# Nanobody variants against a Roseobacteraceae Hint domain protein

The target was a Hedgehog/Intein (Hint) domain-containing protein from Roseobacteraceae.

Target sequence, possibly one domain of the protein: MDTQHKLVTRDHGLQPILRVSRTRLLRSDLQTHPEFAPVVIPPDAFGPSIPGHHVRLSPNSLVLYRSPRAELYYGTNEVLVPGTVLADPMPLRRPGDSTFVYTQILMQRHELLCVEGMWVGSLFVADFNAVCADEDPKIAAALGAGPAVAARPVLTQAEARALVDQDLGKAQPDLLRDAPKHTP

Starting nanobody (VHH), numbered sequentially like the target: QLQLVETGGGLVKPGGSLRLSCVVSGFNVGLRVVAWVRQAPGKELEWVSTIELGGLGTYYEDSVRGRFTISTDNAKNTLYLQMSSLKPEDTAVYYCARSELYDDDGSLPKFPWGQGTQVTVSS

Structure prediction before any mutation:
């Protein structure tokens, strides 16, 4: 649709949206495929009012996580972690007519977009190929011409779990525990 | 109701200073990510500066770094842009913006522009 819409990104200021992709899932789809269920970030998870209310993210969402400990392991204090490390899946307690719509934003680069004060990754190249069979030639050219480089190092589930647990003091103590905790 | 009202623009000579203000209602400016953007005549919108969480991080476009300072006053729910060493290329309408992916109704933002405030740097 209209490429004149722009978003303020963390790294590159205003950037145009190349495509908005929406995936609709019914509650029955999630009962069959619980791995697609959203994760629910609670209020204040990253500091007061960050987020200000419960935020639902897809399980594949990548969220910026700031940690001085990450600098020692990954060479930067900013990494991307899967949402599944930060929050529990939404419980499937009630049948109903609820639908869940995941919105994915395609941009020239992998960008960080603000959701309730959190920074969440835009659509990454691998996810785009899984979502879109009928590619616009302009979008296909942009993806092939630009680097498919993540905005920050992307941690695996295991790496992210270990880092977050150490920052919260759930892992065995070490000398890095004395460093300031990553907080907003 | 979300409102962003920009003031403080004007005509200034090169090398001069101005302080822009953006009075915000509808959200707490100190607990969000907010930005200044500008549009010169005949040009696209250009990002100028971002402040996150009342000062946890501040970020500037390269051409304004060292000359502009973004800040907030949480008691007045106001965003500021202190501009110094102004140059003719800084001439533009300046807008403040919330850097949220979604508006309050869950739609993608239709970039919530007020009228902006005109800054003109001319001899």
């Amino acid at each position: 649709m209209d490429t004149q819409h722009k978003l303020v990104t963390r790294d590159h200021g205003l950037q145009p949206i190349l495509r908005v992709s929406r995936t609709r899932l019914l509650r029955s789809d999630l009962q069959t495929h619980p791995e697609f269920a959203p994760v629910v970030i609670p209020p204040d998870a990253f500091g007061p009012s960050i987020p200000g209310h419960h935020v639902r993210l897809s399980p594949n969402s990548l969220v910026l996580y700031r940690s001085p400990r990450a600098e020692l392991y990954y060479g930067t204090n900013e990494v991307l972690v899967p949402g599944t490390v930060l929050a529990d899946p939404m419980p499937l307690r009630r049948p109903g007519d609820s639908t869940f719509v995941y919105t994915q934003i395609l941009m020239q680069r992998h960008e960080l977009l603000c959701v309730e004060g959190m920074w969440v990754g835009s659509l990454f190249v691998a996810d785009f190929n899984a979502v879109c069979a009928d590619e616009d030639p302009k979008i296909a050219a942009a993806l092939g011409a630009g680097p498919a480089v993540a905005a920050r190092p992307v941690l695996t589930q295991a790496e992210a779990r270990a880092l977050v647990d150490q920052d919260l003091g759930k892992a065995q103590p070490d000398l890095l525990r004395d460093a300031p905790k990553h907080t907003p | 109701q979300l409102q962003l009202v920009e003031t403080g623009g004007g005509l200034v000579k090169p090398g001069g200073s101005l302080r822009l203000s953006c009075v915000v209602s509808g959200f707490n400016v100190g607990l969000r990510v907010v930005a200044w953007v500008r549009q010169a005549p005949g040009k696209e919108l250009e990002w100028v500066s971002t402040i996150e969480l009342g000062g946890l991080g501040t970020y500037y476009e390269d051409s304004v770094r060292g000359r502009f300072t973004i800040s907030t006053d949480n008691a007045k729910n106001t965003l500021y842009l202190q501009m110094s060493s102004l140059k003719p290329e800084d001439t533009a309408v300046y807008y403040c913006a919330r850097s949220e992916l979604y508006d309050d109704d869950g739609s993608l933002p239709k970039f919530p522009w007020g009228q902006g405030t005109q800054v003109t740097v001319s001899s």

Every structure and binding outcome here came from prediction, and nothing was measured.

1. T50Y, in CDR2, was predicted to diminish binding relative to the starting design, which remained the current lead. The threonine had only grazed target V8, and with tyrosine the nanobody could not be placed reliably on the target. The site probably lacked room for an aromatic ring.

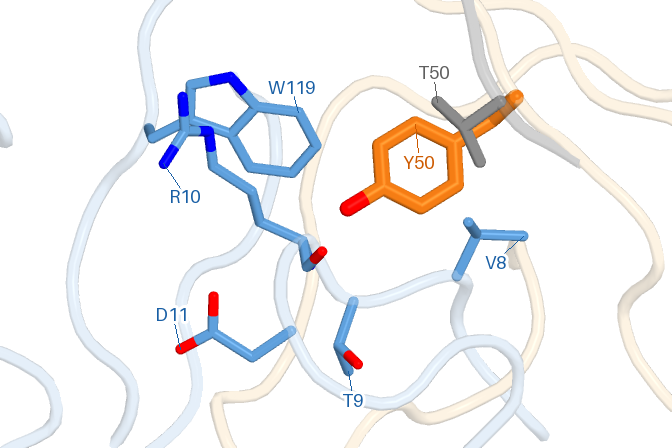
T50Y overlaid on the earlier pose near target V8, R10 and W119, with the old side chain gray, the new one orange and target residues blue. Dashes in these pictures mark polar contacts in a single prediction; the description keeps to bonds found in a majority of the models.

2. Y102V, in CDR3, left computed binding about the same and was not kept. The tyrosine had rested against target T103, whereas valine found no stable partner. New contacts elsewhere may have compensated: binder L45 with target L14, binder E100 with target C114, and a salt bridge from binder R98 to target E116.

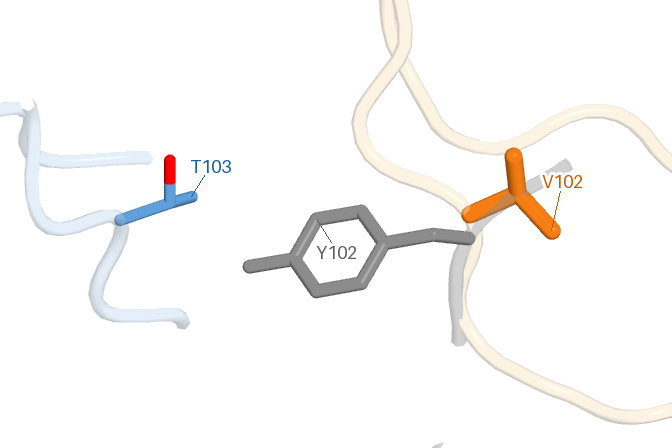
Y102V beside target T103.

3. With E52L, in CDR2, predicted affinity decreased. The glutamate had formed salt bridges with target R10 and R66, and the leucine design gave no dependable complex. Leucine is similar in size but cannot pair with arginine, so the missing negative charge was the likely cause.

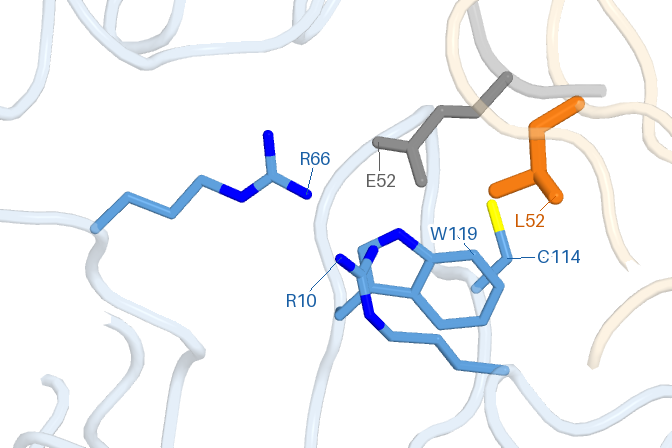
E52L with target R10, R66, C114 and W119.

4. The CDR3 substitution E100F made the nanobody less likely to bind, by the model. The glutamate had hydrogen-bonded to the backbone of target loop residues E116 and G117. Phenylalanine has no polar side-chain atoms to do the same, which may explain why its binding mode was uncertain.

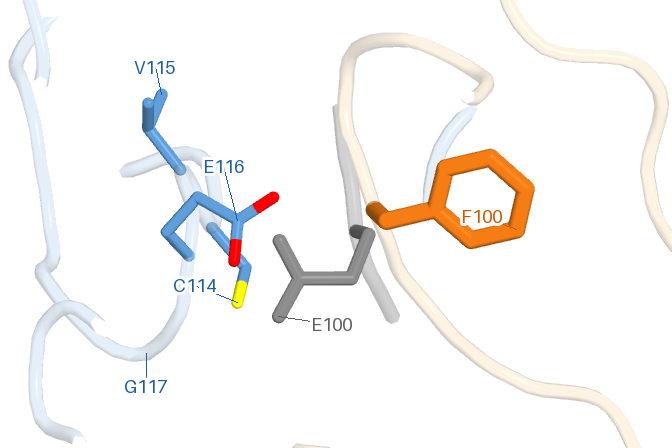
E100F alongside target C114, V115, E116 and G117.

5. L101F, also in CDR3, sent computed binding down. The leucine had nestled among target L7, I105, L113 and V115 while its backbone hydrogen-bonded to that of target C114. No trustworthy arrangement emerged for phenylalanine. As both side chains are hydrophobic, the difficulty was probably fitting a larger, flat ring into this pocket.

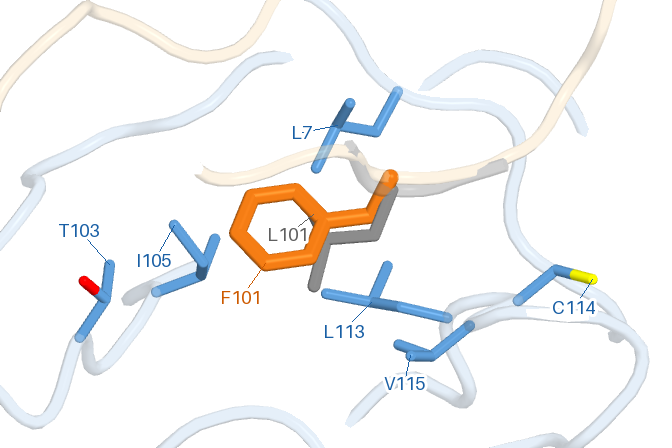
L101F among target L7, I105, L113, C114 and V115.

6. With P109E, in CDR3, the modelled interface deteriorated. Proline had lain against target L7, and the new design could not be positioned with confidence. A charge beside a hydrophobic residue may have been unfavorable, or the loop may have needed proline's stiffness.

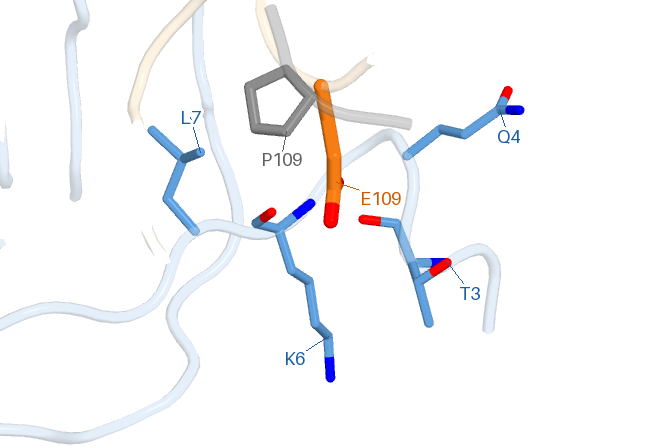
P109E near target T3, Q4, K6 and L7.

7. F111K, in CDR3, made little difference to predicted affinity, and the current lead stayed. Phenylalanine had touched target L14, while lysine held no consistent contact, and binder P109 also lost its packing against target L7. Those contacts were apparently dispensable here.

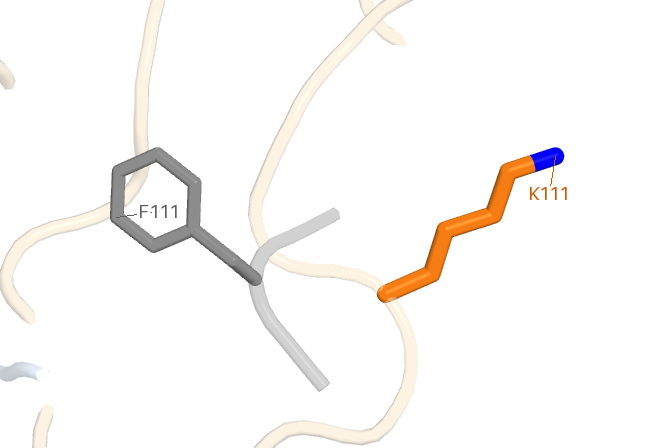
F111K, with the earlier binder overlaid on the new pose and no target residue close enough to draw.

8. L101Y, in CDR3, was predicted to diminish binding. Where leucine had fitted among target L7, I105, L113 and V115, tyrosine left the complex poorly defined. Together with L101F, this suggested that the pocket disfavored aromatic bulk, with or without a hydroxyl group.

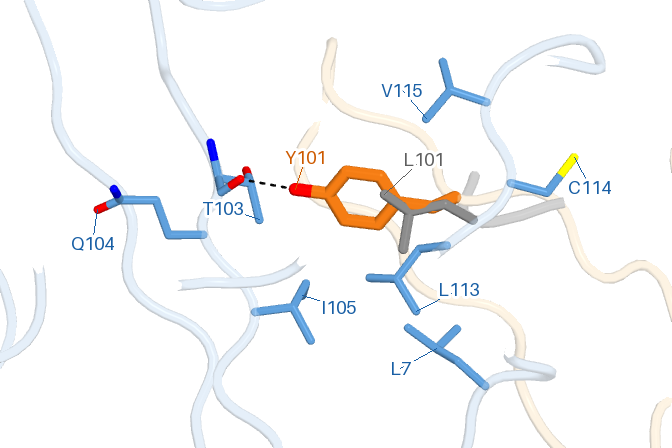
L101Y among target L7, T103, I105, L113 and V115.

9. After S99R, in CDR3, computed binding went down. The small serine had sat against V8 on a target strand, and the arginine design had no reliable placement. A long, charged side chain probably suited this hydrophobic spot poorly, and nearby target R10 may have repelled it.

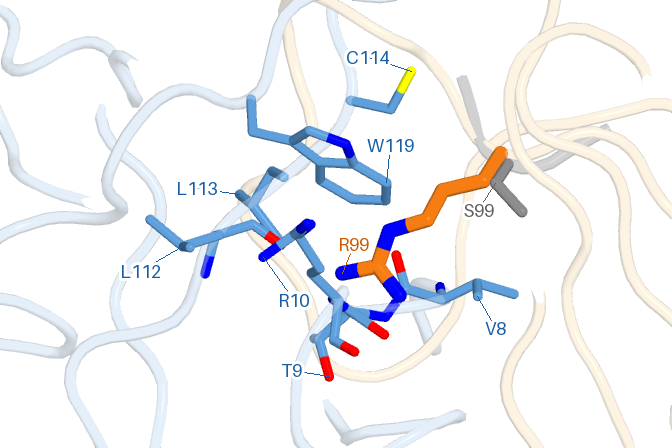
S99R overlaid on the earlier pose near target V8, R10, C114 and W119.

10. L53P, in CDR2, was predicted to boost binding greatly, and this design became the current lead. Proline contacted target I50, as leucine had, while binder E52 gained packing against target W119 and binder Y59 against target R10. Proline restricts the backbone and may have held CDR2 in a more suitable shape, but the contacts alone did not explain so large a gain.

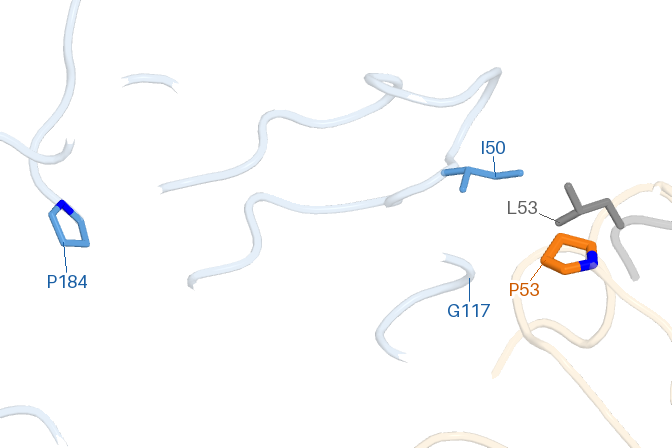
L53P with target I50, G117 and P184.

11. With L31Y, in CDR1, predicted affinity increased, and the substitution joined L53P in the current lead. Leucine had reached only S49 of a target loop, whereas tyrosine also covered target P48. Aromatic rings often stack well on proline, a plausible source of the gain. Elsewhere, binder R32 regained its starting hydrogen bond to the target S49 backbone and binder L108 met target I17, while binder Y59 lost its packing against target R10.

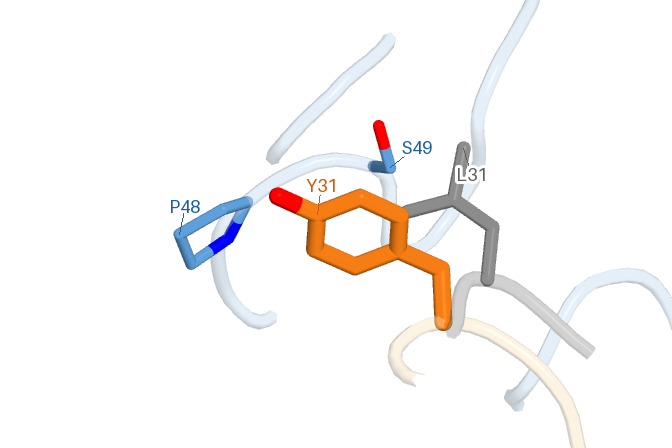
L31Y beside target P48 and S49.

12. S99V, in CDR3, improved the modelled interface and was carried forward with L31Y and L53P. Valine kept serine's contact with target V8 and added one with target W119, although binder E100 lost its hydrogen bond to the target G117 backbone. A compact hydrophobic side chain seemed to fill space that serine left open and that could not accommodate arginine.

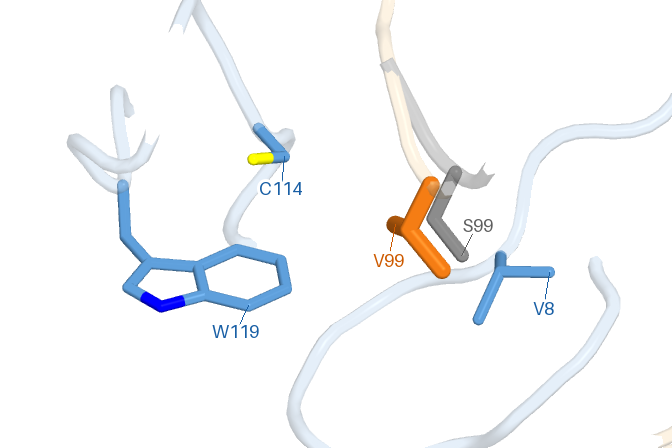
S99V with target V8, C114 and W119.

13. E52R, in CDR2, made computed binding fall sharply. In the current lead, the glutamate formed salt bridges with target R10 and R66, and both hydrogen-bonded to and packed against target W119. Arginine yielded no credible complex, probably because it brought positive charge to an already positive patch. Like E52L, this pointed to a need for an acidic residue.

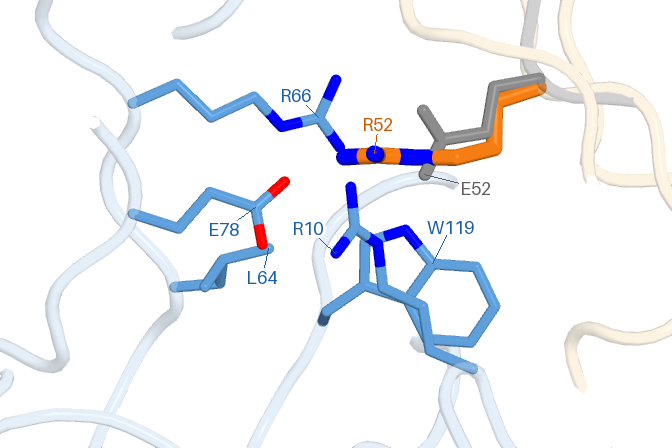
E52R overlaid on the earlier pose near target R10, R66, E78 and W119.

14. With F111V, in CDR3, predicted affinity held roughly steady, and the substitution was not adopted. In the current lead the phenylalanine leaned on target K6, whereas valine made no lasting contact. Binder Y102 gained packing and a hydrogen bond with target T103, perhaps offsetting the loss. As with F111K, the ring appeared unnecessary.

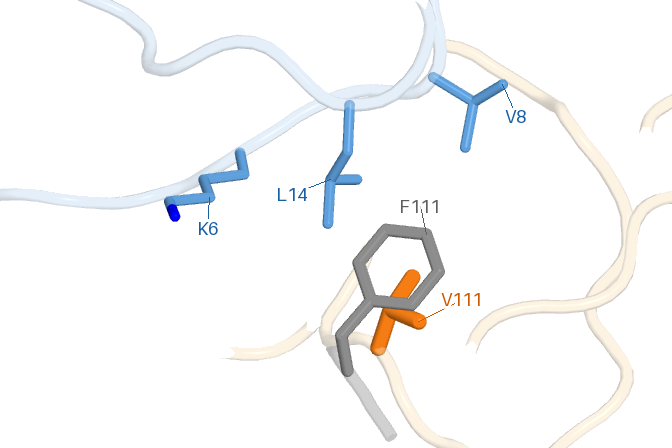
F111V near target K6, V8 and L14.

15. Y59N, in CDR2, left the nanobody about as likely to bind, by the model, so the current lead was retained. Tyrosine had hydrogen-bonded to target R10, while the shorter asparagine only brushed target R10 and D11. That hydrogen bond seemed to contribute little, possibly because water could replace it.

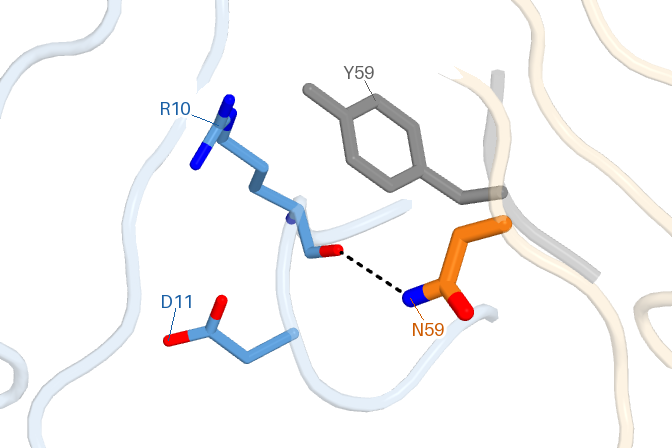
Y59N beside target R10 and D11.

16. L56F, in CDR2, produced no clear change in computed binding and was not carried forward. Leucine and phenylalanine both lay against target R66, so the ring found no new partner. Binder E100 also came close to the like-charged target E116, with no evident net cost.

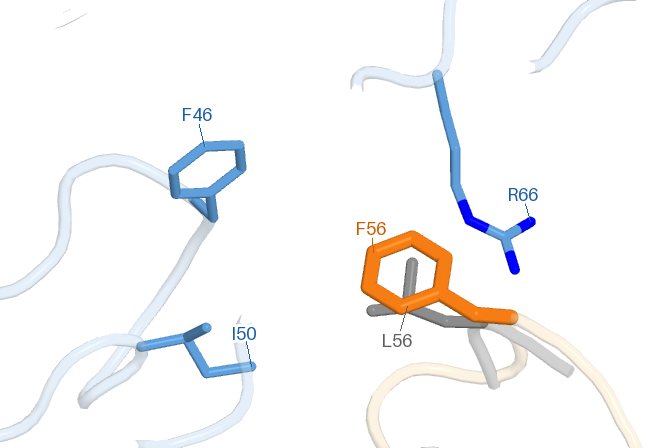
L56F with target F46, I50 and R66.

The best overall was design 12, which combined L31Y, L53P and S99V. Its interface was modelled with confidence, and its predicted binding was far better than that of the starting nanobody.

Final sequence: QLQLVETGGGLVKPGGSLRLSCVVSGFNVGYRVVAWVRQAPGKELEWVSTIEPGGLGTYYEDSVRGRFTISTDNAKNTLYLQMSSLKPEDTAVYYCARVELYDDDGSLPKFPWGQGTQVTVSS

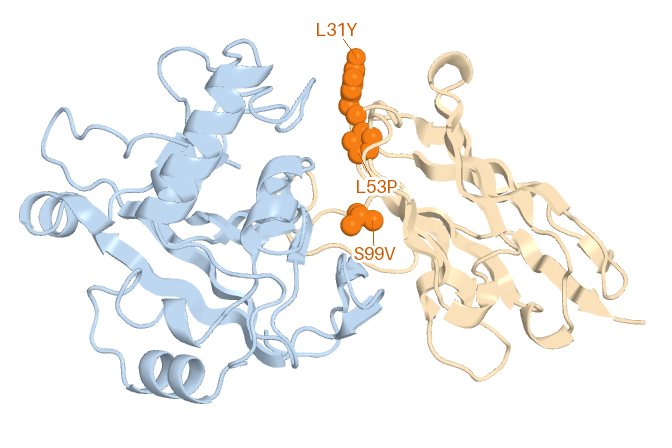
The final complex, with the target pale blue, the binder pale orange and the side chains from L31Y, L53P and S99V as orange spheres.

Against this target, the predictions favored a negative charge in CDR2 and closely fitted aliphatic side chains in CDR3. Binder position 52 did best with glutamate, facing target R10, R66 and W119. Position 101 did best with leucine, against target L7, I105 and V115, and position 99 with valine, against target V8 and W119. Proline at binder position 53 gave the largest predicted gain, and tyrosine at 31 extended the contact with the target loop at P48 and S49. Binder E100, bonded to the target backbone, and binder P109, beside target L7, were each preferred to the only alternative tried.

Binder R32 and V33 and the framework residues E44, L45 and W47 also contacted the target, as did binder L108, but their importance was untested. Binder positions 56, 59, 102 and 111 tolerated the substitutions tried without benefiting. The predictions disfavored removing or reversing the charge at 52, placing aromatic rings at 50, 100 or 101, and introducing arginine at 99 or glutamate at 109.